# Shaping an antibody interface against a DUF4440 protein

The target is a DUF4440 domain-containing protein from Burkholderiaceae: MDENGIRELEGRLQKAMLSSDADALDALLADDLSFVDATGKVWTKTDDLNGHRYGLQRIEQLDVEEQTVRVYEKCAVTVTRVALRGSFGGAPFAGSLRYTRTWCETGGAWRVVAAHCGLVPF

The starting binder is an antibody Fv: VH: QVQLVQSGAEVKKPGASVKVSCKGSGYSSDFILIHWVRQAPGQRLEWIGEILVQFGTTKYNQKFKGRVTLTVDISASTAYMELSSLRSEDTAVYYCARQNILKGDRIWGQGTLVTVSS VL: DVVMTQSPLSLPVTPGEPASISCRSSQSLKRSKKFSMLNWYLQKPGQSPQLLIYGGSNRASGVPDRFSGSGSGTDFTLKISRVEAEDVGVYYCMQGLVPPRTFGQGTKVEIK

Folding the sequences together gives this model.
Amino acid sequence: MDENGIRELEGRLQKAMLSSDADALDALLADDLSFVDATGKVWTKTDDLNGHRYGLQRIEQLDVEEQTVRVYEKCAVTVTRVALRGSFGGAPFAGSLRYTRTWCETGGAWRVVAAHCGLVPF
Amino acid sequence: QVQLVQSGAEVKKPGASVKVSCKGSGYSSDFILIHWVRQAPGQRLEWIGEILVQFGTTKYNQKFKGRVTLTVDISASTAYMELSSLRSEDTAVYYCARQNILKGDRIWGQGTLVTVSS
Amino acid sequence: DVVMTQSPLSLPVTPGEPASISCRSSQSLKRSKKFSMLNWYLQKPGQSPQLLIYGGSNRASGVPDRFSGSGSGTDFTLKISRVEAEDVGVYYCMQGLVPPRTFGQGTKVEIK
Repeated sequence: MDENGIRELEGRLQKAMLSSDADALDALLADDLSFVDATGKVWTKTDDLNGHRYGLQRIEQLDVEEQTVRVYEKCAVTVTRVALRGSFGGAPFAGSLRYTRTWCETGGAWRVVAAHCGLVPF
Repeated sequence: QVQLVQSGAEVKKPGASVKVSCKGSGYSSDFILIHWVRQAPGQRLEWIGEILVQFGTTKYNQKFKGRVTLTVDISASTAYMELSSLRSEDTAVYYCARQNILKGDRIWGQGTLVTVSS
Repeated sequence: DVVMTQSPLSLPVTPGEPASISCRSSQSLKRSKKFSMLNWYLQKPGQSPQLLIYGGSNRASGVPDRFSGSGSGTDFTLKISRVEAEDVGVYYCMQGLVPPRTFGQGTKVEIK
């Protein structure tokens, strides 16, 4: 897996997030995923899927502003800054977020095993 | 273990209002949706509305638009449903139900009988 | 509003035998390929409803494995593999996709 391959995986993840495609997310997220959101709350894979299924989070626009990719033998780390617009719990939001994601290869597939999201101040 | 405790039975005249409380726990740390549902005698369950506790955002059944108000007091872990301009057909048992959105669970209160009679 | 139609409305059962309840929605409840916004509830006599199945087929915590949900889209089935006396009550399906959330008419299950 090279840098362009990881950028393509990030693109598939972003498309799944934008469309709230829980089936696509299920394929891209490891079963033991730990995701820490901007408030410090830790989400499991099931939590993230349910957040999309029940409409807790809805992303209407997602634009990648910056992305770095570091590839190791069976893992990769991405740092992706995005401009987001949408709603959370029915409340509108707009702003910049920075995601750090760890991708690992297991069973012939690459999946996110860990992620952290932070707010980017202006 | 989460339990929901609703306020006691109410008897009201047509045109009055009623406010039913629903006390629970864990409102500050989770994404909690409180549903309100009623059941008139011999009838199916009827959804009134819901409030997402952390954000105060609501959705209402249009059948009740203008007559129902849902609120929550997070520090007291208590949700409220107020129904105004009561009619005899509003006689029902009113339930609250707590959904932890991320976990997909749902727990119901014991119900509150509201009787509207002249 | 999404109309939810249950069948049968009355279901006399013999303990130890299987039971099946059908629920049809007037529009698709599909949220994803593997998840439909359809819940099943049991209201035992004199009690508030309790969740049995969510997402079309996911058993709620503490619900015995004799209860199973299947189907997707518009057609759903709740099965009880071996009915027990404690399973009597009224069963409701509910759609959670589109407000207002709507319930079926109920299926009264009782011992014959």

The site spans target helices (including Asp23, Asp26, Asp47, Arg53 and Tyr54), strands (Lys41, Trp43, Phe88 and Ala91) and loops (Ser20, Leu56, Gly89 and Gly90). The heavy chain covers the largely hydrophobic area around target Leu56, while light-chain CDR-L1 meets the more polar area around target Arg53. Numbering is sequential along each chain, with no antibody scheme.

All structures and binding outcomes here are computed predictions, not measurements. Each round makes one change to the running best, initially the starting binder.

## CDR-L1 and the target helices

Round 1. Light-chain Ser32 hydrogen-bonds to target Asp23. Would S32N compromise the binder's hold?

Result: Yes, the predicted hold is far weaker, so Ser32 stays. The variant cannot be placed reliably on the target. Asparagine may give up the serine's hydrogen bond and offer nothing in return.

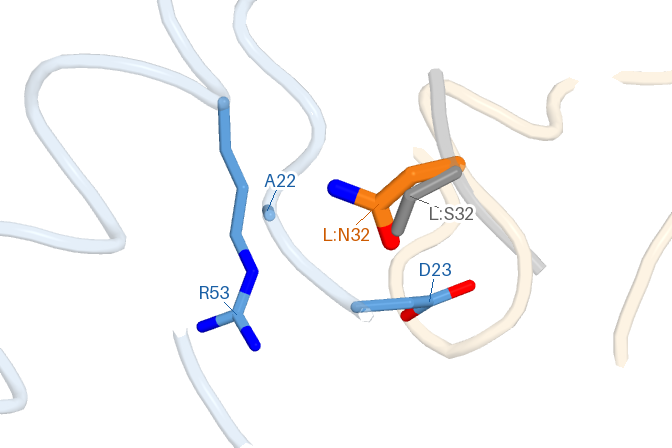
Light-chain S32N with target Ala22, Asp23 and Arg53, showing the old side chain in gray, the new one in orange and target residues in blue. In every panel, a dashed line is a polar contact in that particular model; the discussion ignores those that don't recur across predictions.

Round 2. Light-chain Phe35 rests against target Arg53 and Tyr54. Is F35Q worth making?

Result: Probably not; binding is predicted to fall sharply, and Phe35 is kept. No dependable bound structure emerges. A flexible, polar glutamine is probably a poor substitute for a flat ring against these two side chains.

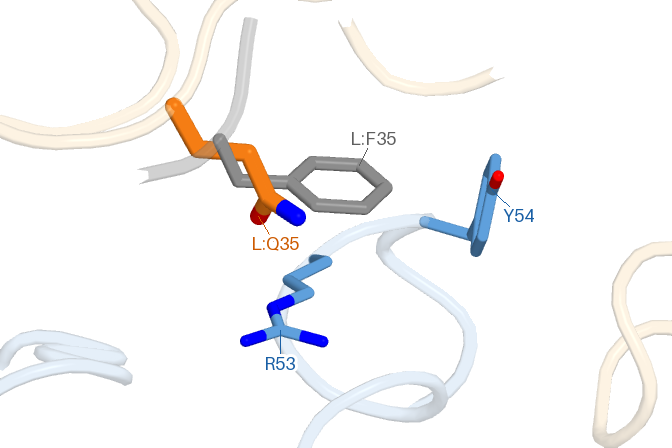
Light-chain F35Q, overlaid on the earlier design's pose, with target Arg53 and Tyr54.

## The heavy-chain loops

Round 3. Heavy-chain Phe55 packs against target Phe88 and Gly89. Does F55L reduce binding?

Result: Yes, it reduces predicted binding, so Phe55 remains. Leucine reaches the same two residues, so the contacts alone do not explain the loss. In this setting, the smaller side chain may cover them less fully.

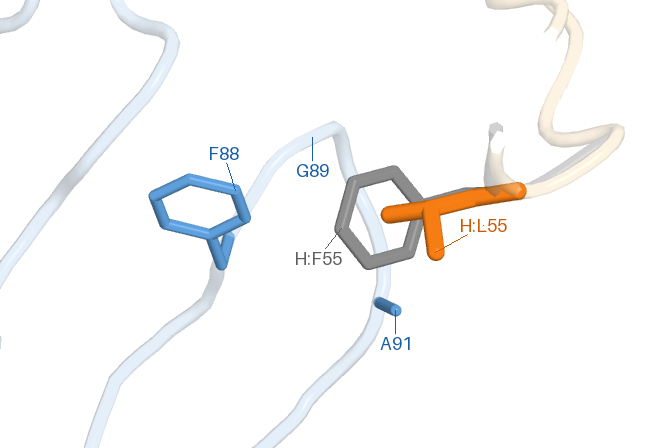
Heavy-chain F55L with target Phe88, Gly89 and Ala91.

Round 4. Heavy-chain Asp30 only grazes target Lys41. Can you order D30Y without worrying about losing binding?

Result: No, binding is expected to drop steeply, and the change is set aside. The variant's position on the target is uncertain. The aspartate may attract the lysine from a distance, or tyrosine may be too bulky here.

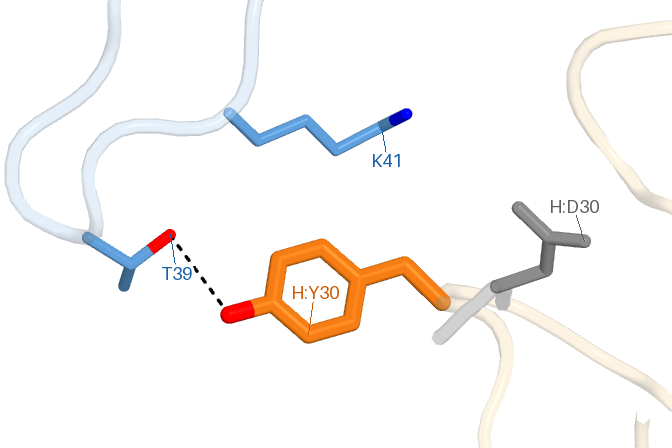
Heavy-chain D30Y with target Thr39 and Lys41.

Round 5. Heavy-chain Leu52 lies against target Gly89. Does L52F raise binding?

Result: It does, in the prediction, and L52F joins the running best. Phenylalanine keeps the contact with target Gly89 and also reaches target Leu56. The larger ring probably fills more of the space beside this hydrophobic patch.

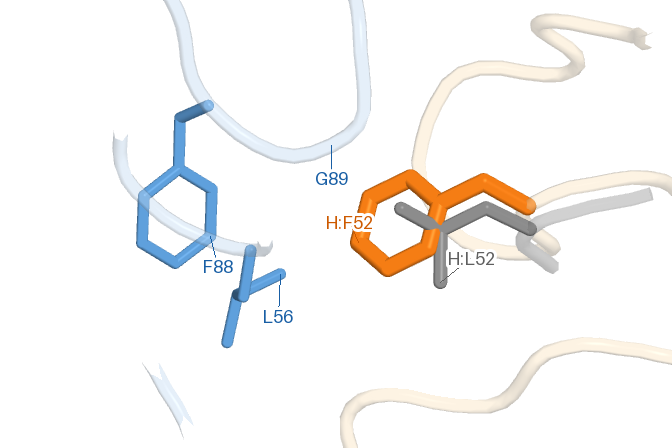
Heavy-chain L52F with target Leu56, Phe88 and Gly89.

Round 6. Heavy-chain Arg106, in CDR-H3, makes no lasting contact with the target. Is the effect of R106Y on affinity positive, negative or null?

Result: Positive, with a large predicted gain, so R106Y is carried forward alongside L52F. Tyrosine makes no lasting contact either, leaving the gain unexplained by contacts. An indirect effect on the loop's shape is one possibility.

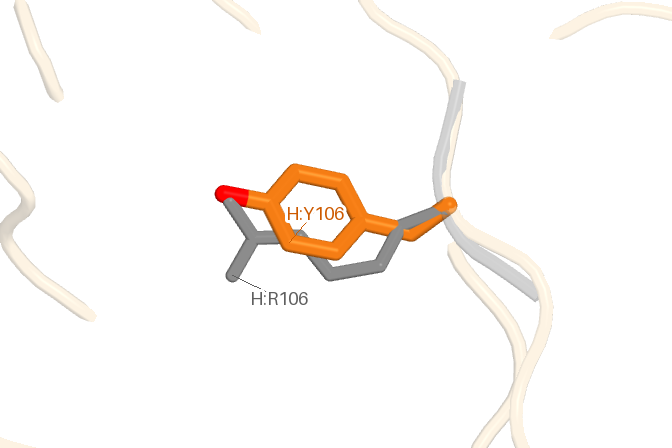
Heavy-chain R106Y, with no target residue near enough to draw.

## Across the site: CDR-L1 and CDR-H2

Round 7. Light-chain Arg31 hydrogen-bonds to the backbone of target Ser20, His52 and Arg53, and also leans on that Arg53. Would R31S compromise the hold?

Result: Yes, the modelled hold weakens greatly, so Arg31 stays. Serine merely brushes target Arg53. Light-chain Ser32 and Lys34 gain contacts with target Asp23, but these apparently cannot replace a long side chain that reaches separate stretches of target backbone.

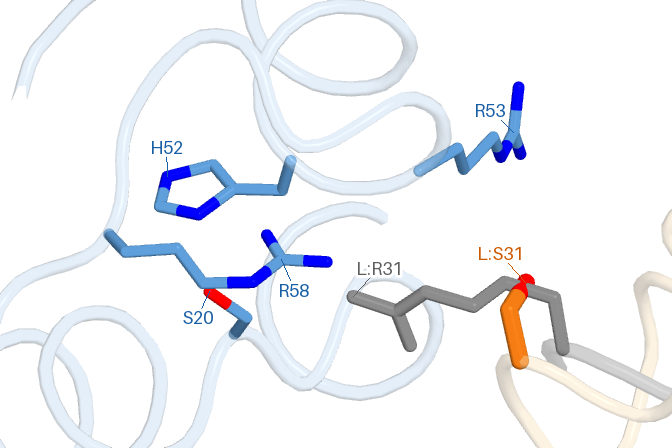
Light-chain R31S with target Ser20, His52, Arg53 and Arg58.

Round 8. Heavy-chain Phe55 now sits against target Phe88 and Ala91. Is F55I worth making?

Result: Not for binding; little difference is expected, and the running best keeps Phe55. Isoleucine meets the same two residues, suggesting that a branched hydrophobic side chain is enough in this version of the binder.

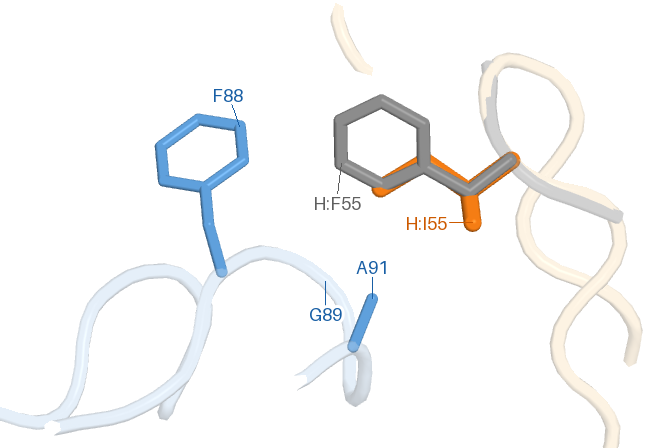
Heavy-chain F55I with target Phe88, Gly89 and Ala91.

## Along CDR-L1

Round 9. Light-chain Phe35 still lies against target Arg53 and Tyr54. Does F35N reduce binding?

Result: Yes, predicted binding falls a long way, and Phe35 is retained. The new contacts cannot be read with confidence. Both amides fare badly here, which suggests that this surface favors a broad, nonpolar partner.

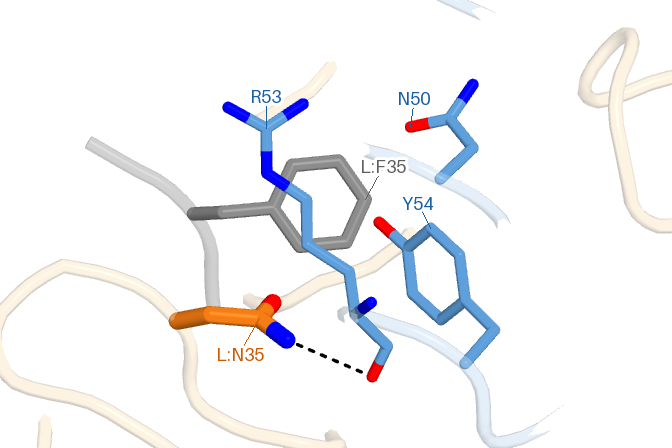
Light-chain F35N with target Asn50, Arg53 and Tyr54.

Round 10. Light-chain Met37 packs against target Tyr54. Can you order M37E without risking binding?

Result: No, a large drop is predicted, so Met37 stays. Glutamate still meets target Tyr54, but light-chain Arg31 loses its hydrogen bonds to the backbone of target Ser20 and His52. Light-chain Lys34 gains a salt bridge to target Asp26, and heavy-chain Phe55 picks up target Gly89, without offsetting the loss. A charge beside the tyrosine ring may be costly to bury and may unsettle the loop.

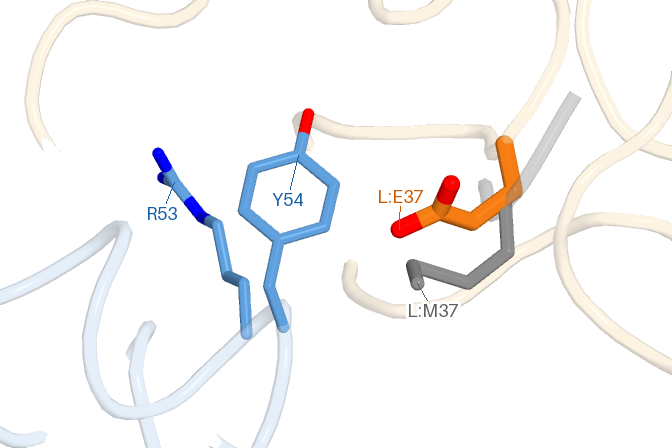
Light-chain M37E with target Arg53 and Tyr54.

Round 11. Light-chain Lys34 makes only glancing contact with target Asp23 in the running best. Does K34F raise binding?

Result: It doesn't; computed binding is much lower, and Lys34 is kept. The variant has no trustworthy placement. Lysine pairs with target Asp26 in the starting binder, so its positive charge probably suits this acidic patch even when direct contact is slight.

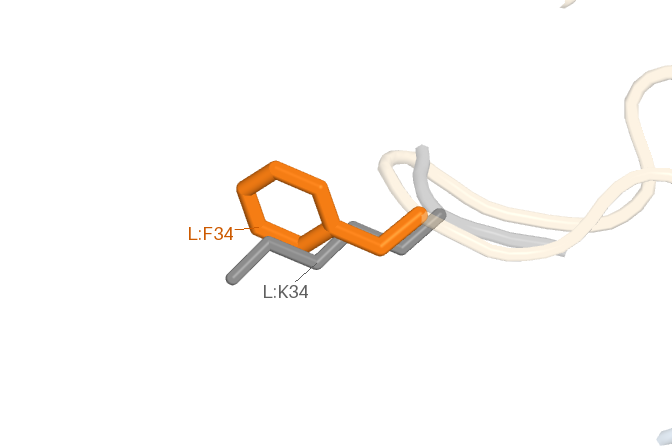
Light-chain K34F, with no target residue close enough to show.

Round 12. Light-chain Ser32 now only skims target Ala22, Asp23 and Arg53. Is the effect of S32K on affinity positive, negative or null?

Result: Strongly negative in the prediction, leaving the running best unchanged. How the variant would sit is unclear. A long, positive lysine may crowd the site or be repelled by target Arg53.

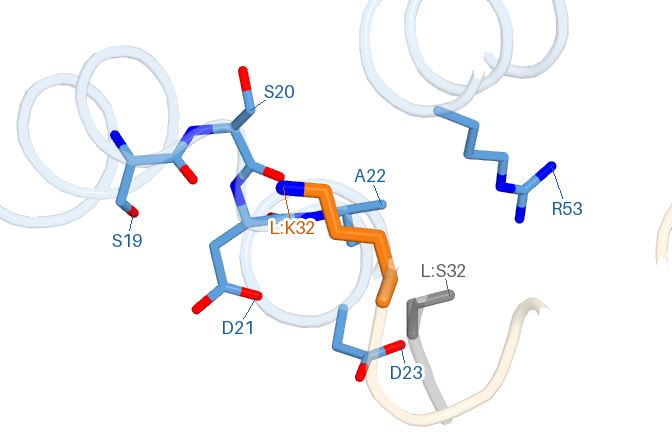
Light-chain S32K, overlaid on the earlier design's pose, with target Ser19, Ser20, Asp21, Ala22, Asp23 and Arg53.

Round 13. Light-chain Ser32 has the same faint contacts with target Ala22, Asp23 and Arg53. Would S32D compromise the hold?

Result: Unlikely; the hold is predicted to tighten, and S32D enters the running best. Aspartate packs against target Ala22 and forms a salt bridge with target Arg53, although it lies near the like charge of target Asp23. Light-chain Lys34 regains its salt bridge to target Asp26, while heavy-chain Thr57 loses contact with target Ala91. The charge pairs probably outweigh these costs. That reading also fits asparagine and lysine, since neither can form a salt bridge with arginine.

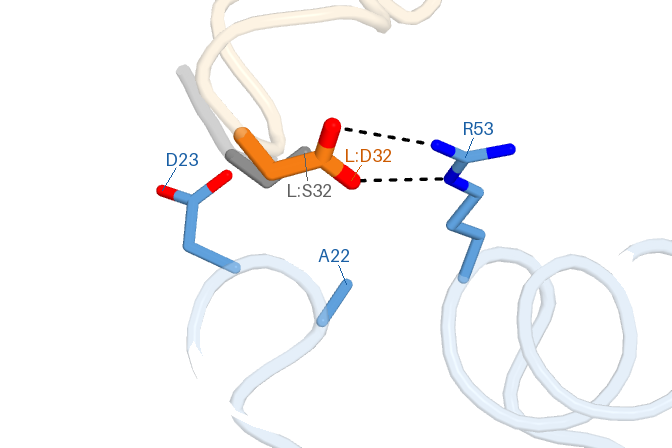
Light-chain S32D with target Ala22, Asp23 and Arg53.

## CDR-H2 beside target Phe88

Round 14. Heavy-chain Phe55 rests on target Phe88 and Ala91. Is F55L worth making in the current running best?

Result: Not for binding, which is expected to stay about level, so Phe55 remains. Leucine only lightly touches target Phe88, Gly89 and Ala91. The same change lowers predicted binding in round 3, so the changes adopted since may make this contact less important, though none can be singled out.

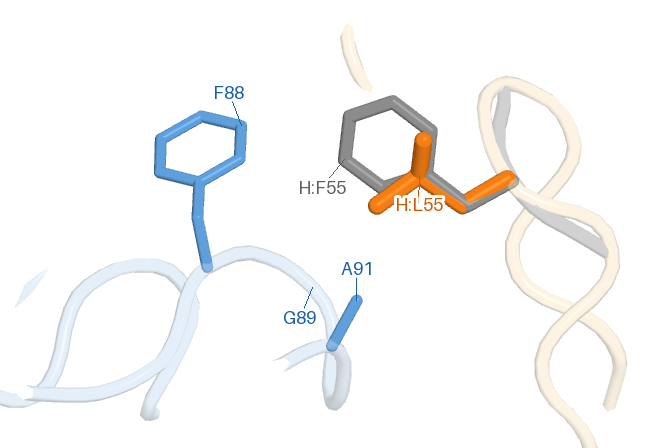
Heavy-chain F55L with target Phe88, Gly89 and Ala91.

## The whole interface

The best design in the series carries heavy-chain L52F+R106Y and light-chain S32D. Its predicted binding is far better than the starting binder's, and its interface is modelled with confidence.

Final sequence: VH: QVQLVQSGAEVKKPGASVKVSCKGSGYSSDFILIHWVRQAPGQRLEWIGEIFVQFGTTKYNQKFKGRVTLTVDISASTAYMELSSLRSEDTAVYYCARQNILKGDYIWGQGTLVTVSS VL: DVVMTQSPLSLPVTPGEPASISCRSSQSLKRDKKFSMLNWYLQKPGQSPQLLIYGGSNRASGVPDRFSGSGSGTDFTLKISRVEAEDVGVYYCMQGLVPPRTFGQGTKVEIK

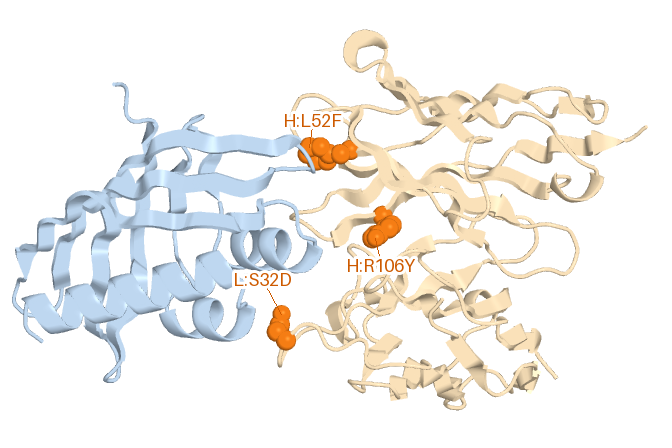
The final complex, with the target in pale blue, the binder in pale orange and side chains that differ from the start as orange spheres.

On the heavy-chain side, the predictions favor hydrophobic cover for target Trp43, Leu56 and Phe88. Heavy-chain position 52 does better with phenylalanine than leucine. Phenylalanine is also the safest choice at heavy-chain position 55, although later designs tolerate isoleucine or leucine. Heavy-chain Asp30 and Tyr106 are preferred to the alternatives tried, despite little or no direct contact.

Other heavy-chain contacts are modelled but untested: Phe31, Ile101 and Leu102 supply further packing, Thr57 bonds to the backbone of target Gly89, and Lys103 pairs with target Asp47.

On the light-chain side, the predictions favor Arg31 to reach the target backbone, a negative Asp32 facing target Arg53, a positive Lys34 near target Asp26, and nonpolar Phe35 and Met37 against target Tyr54. Along this loop, they argue against serine at 31, asparagine or lysine at 32, phenylalanine at 34, an amide at 35 and glutamate at 37.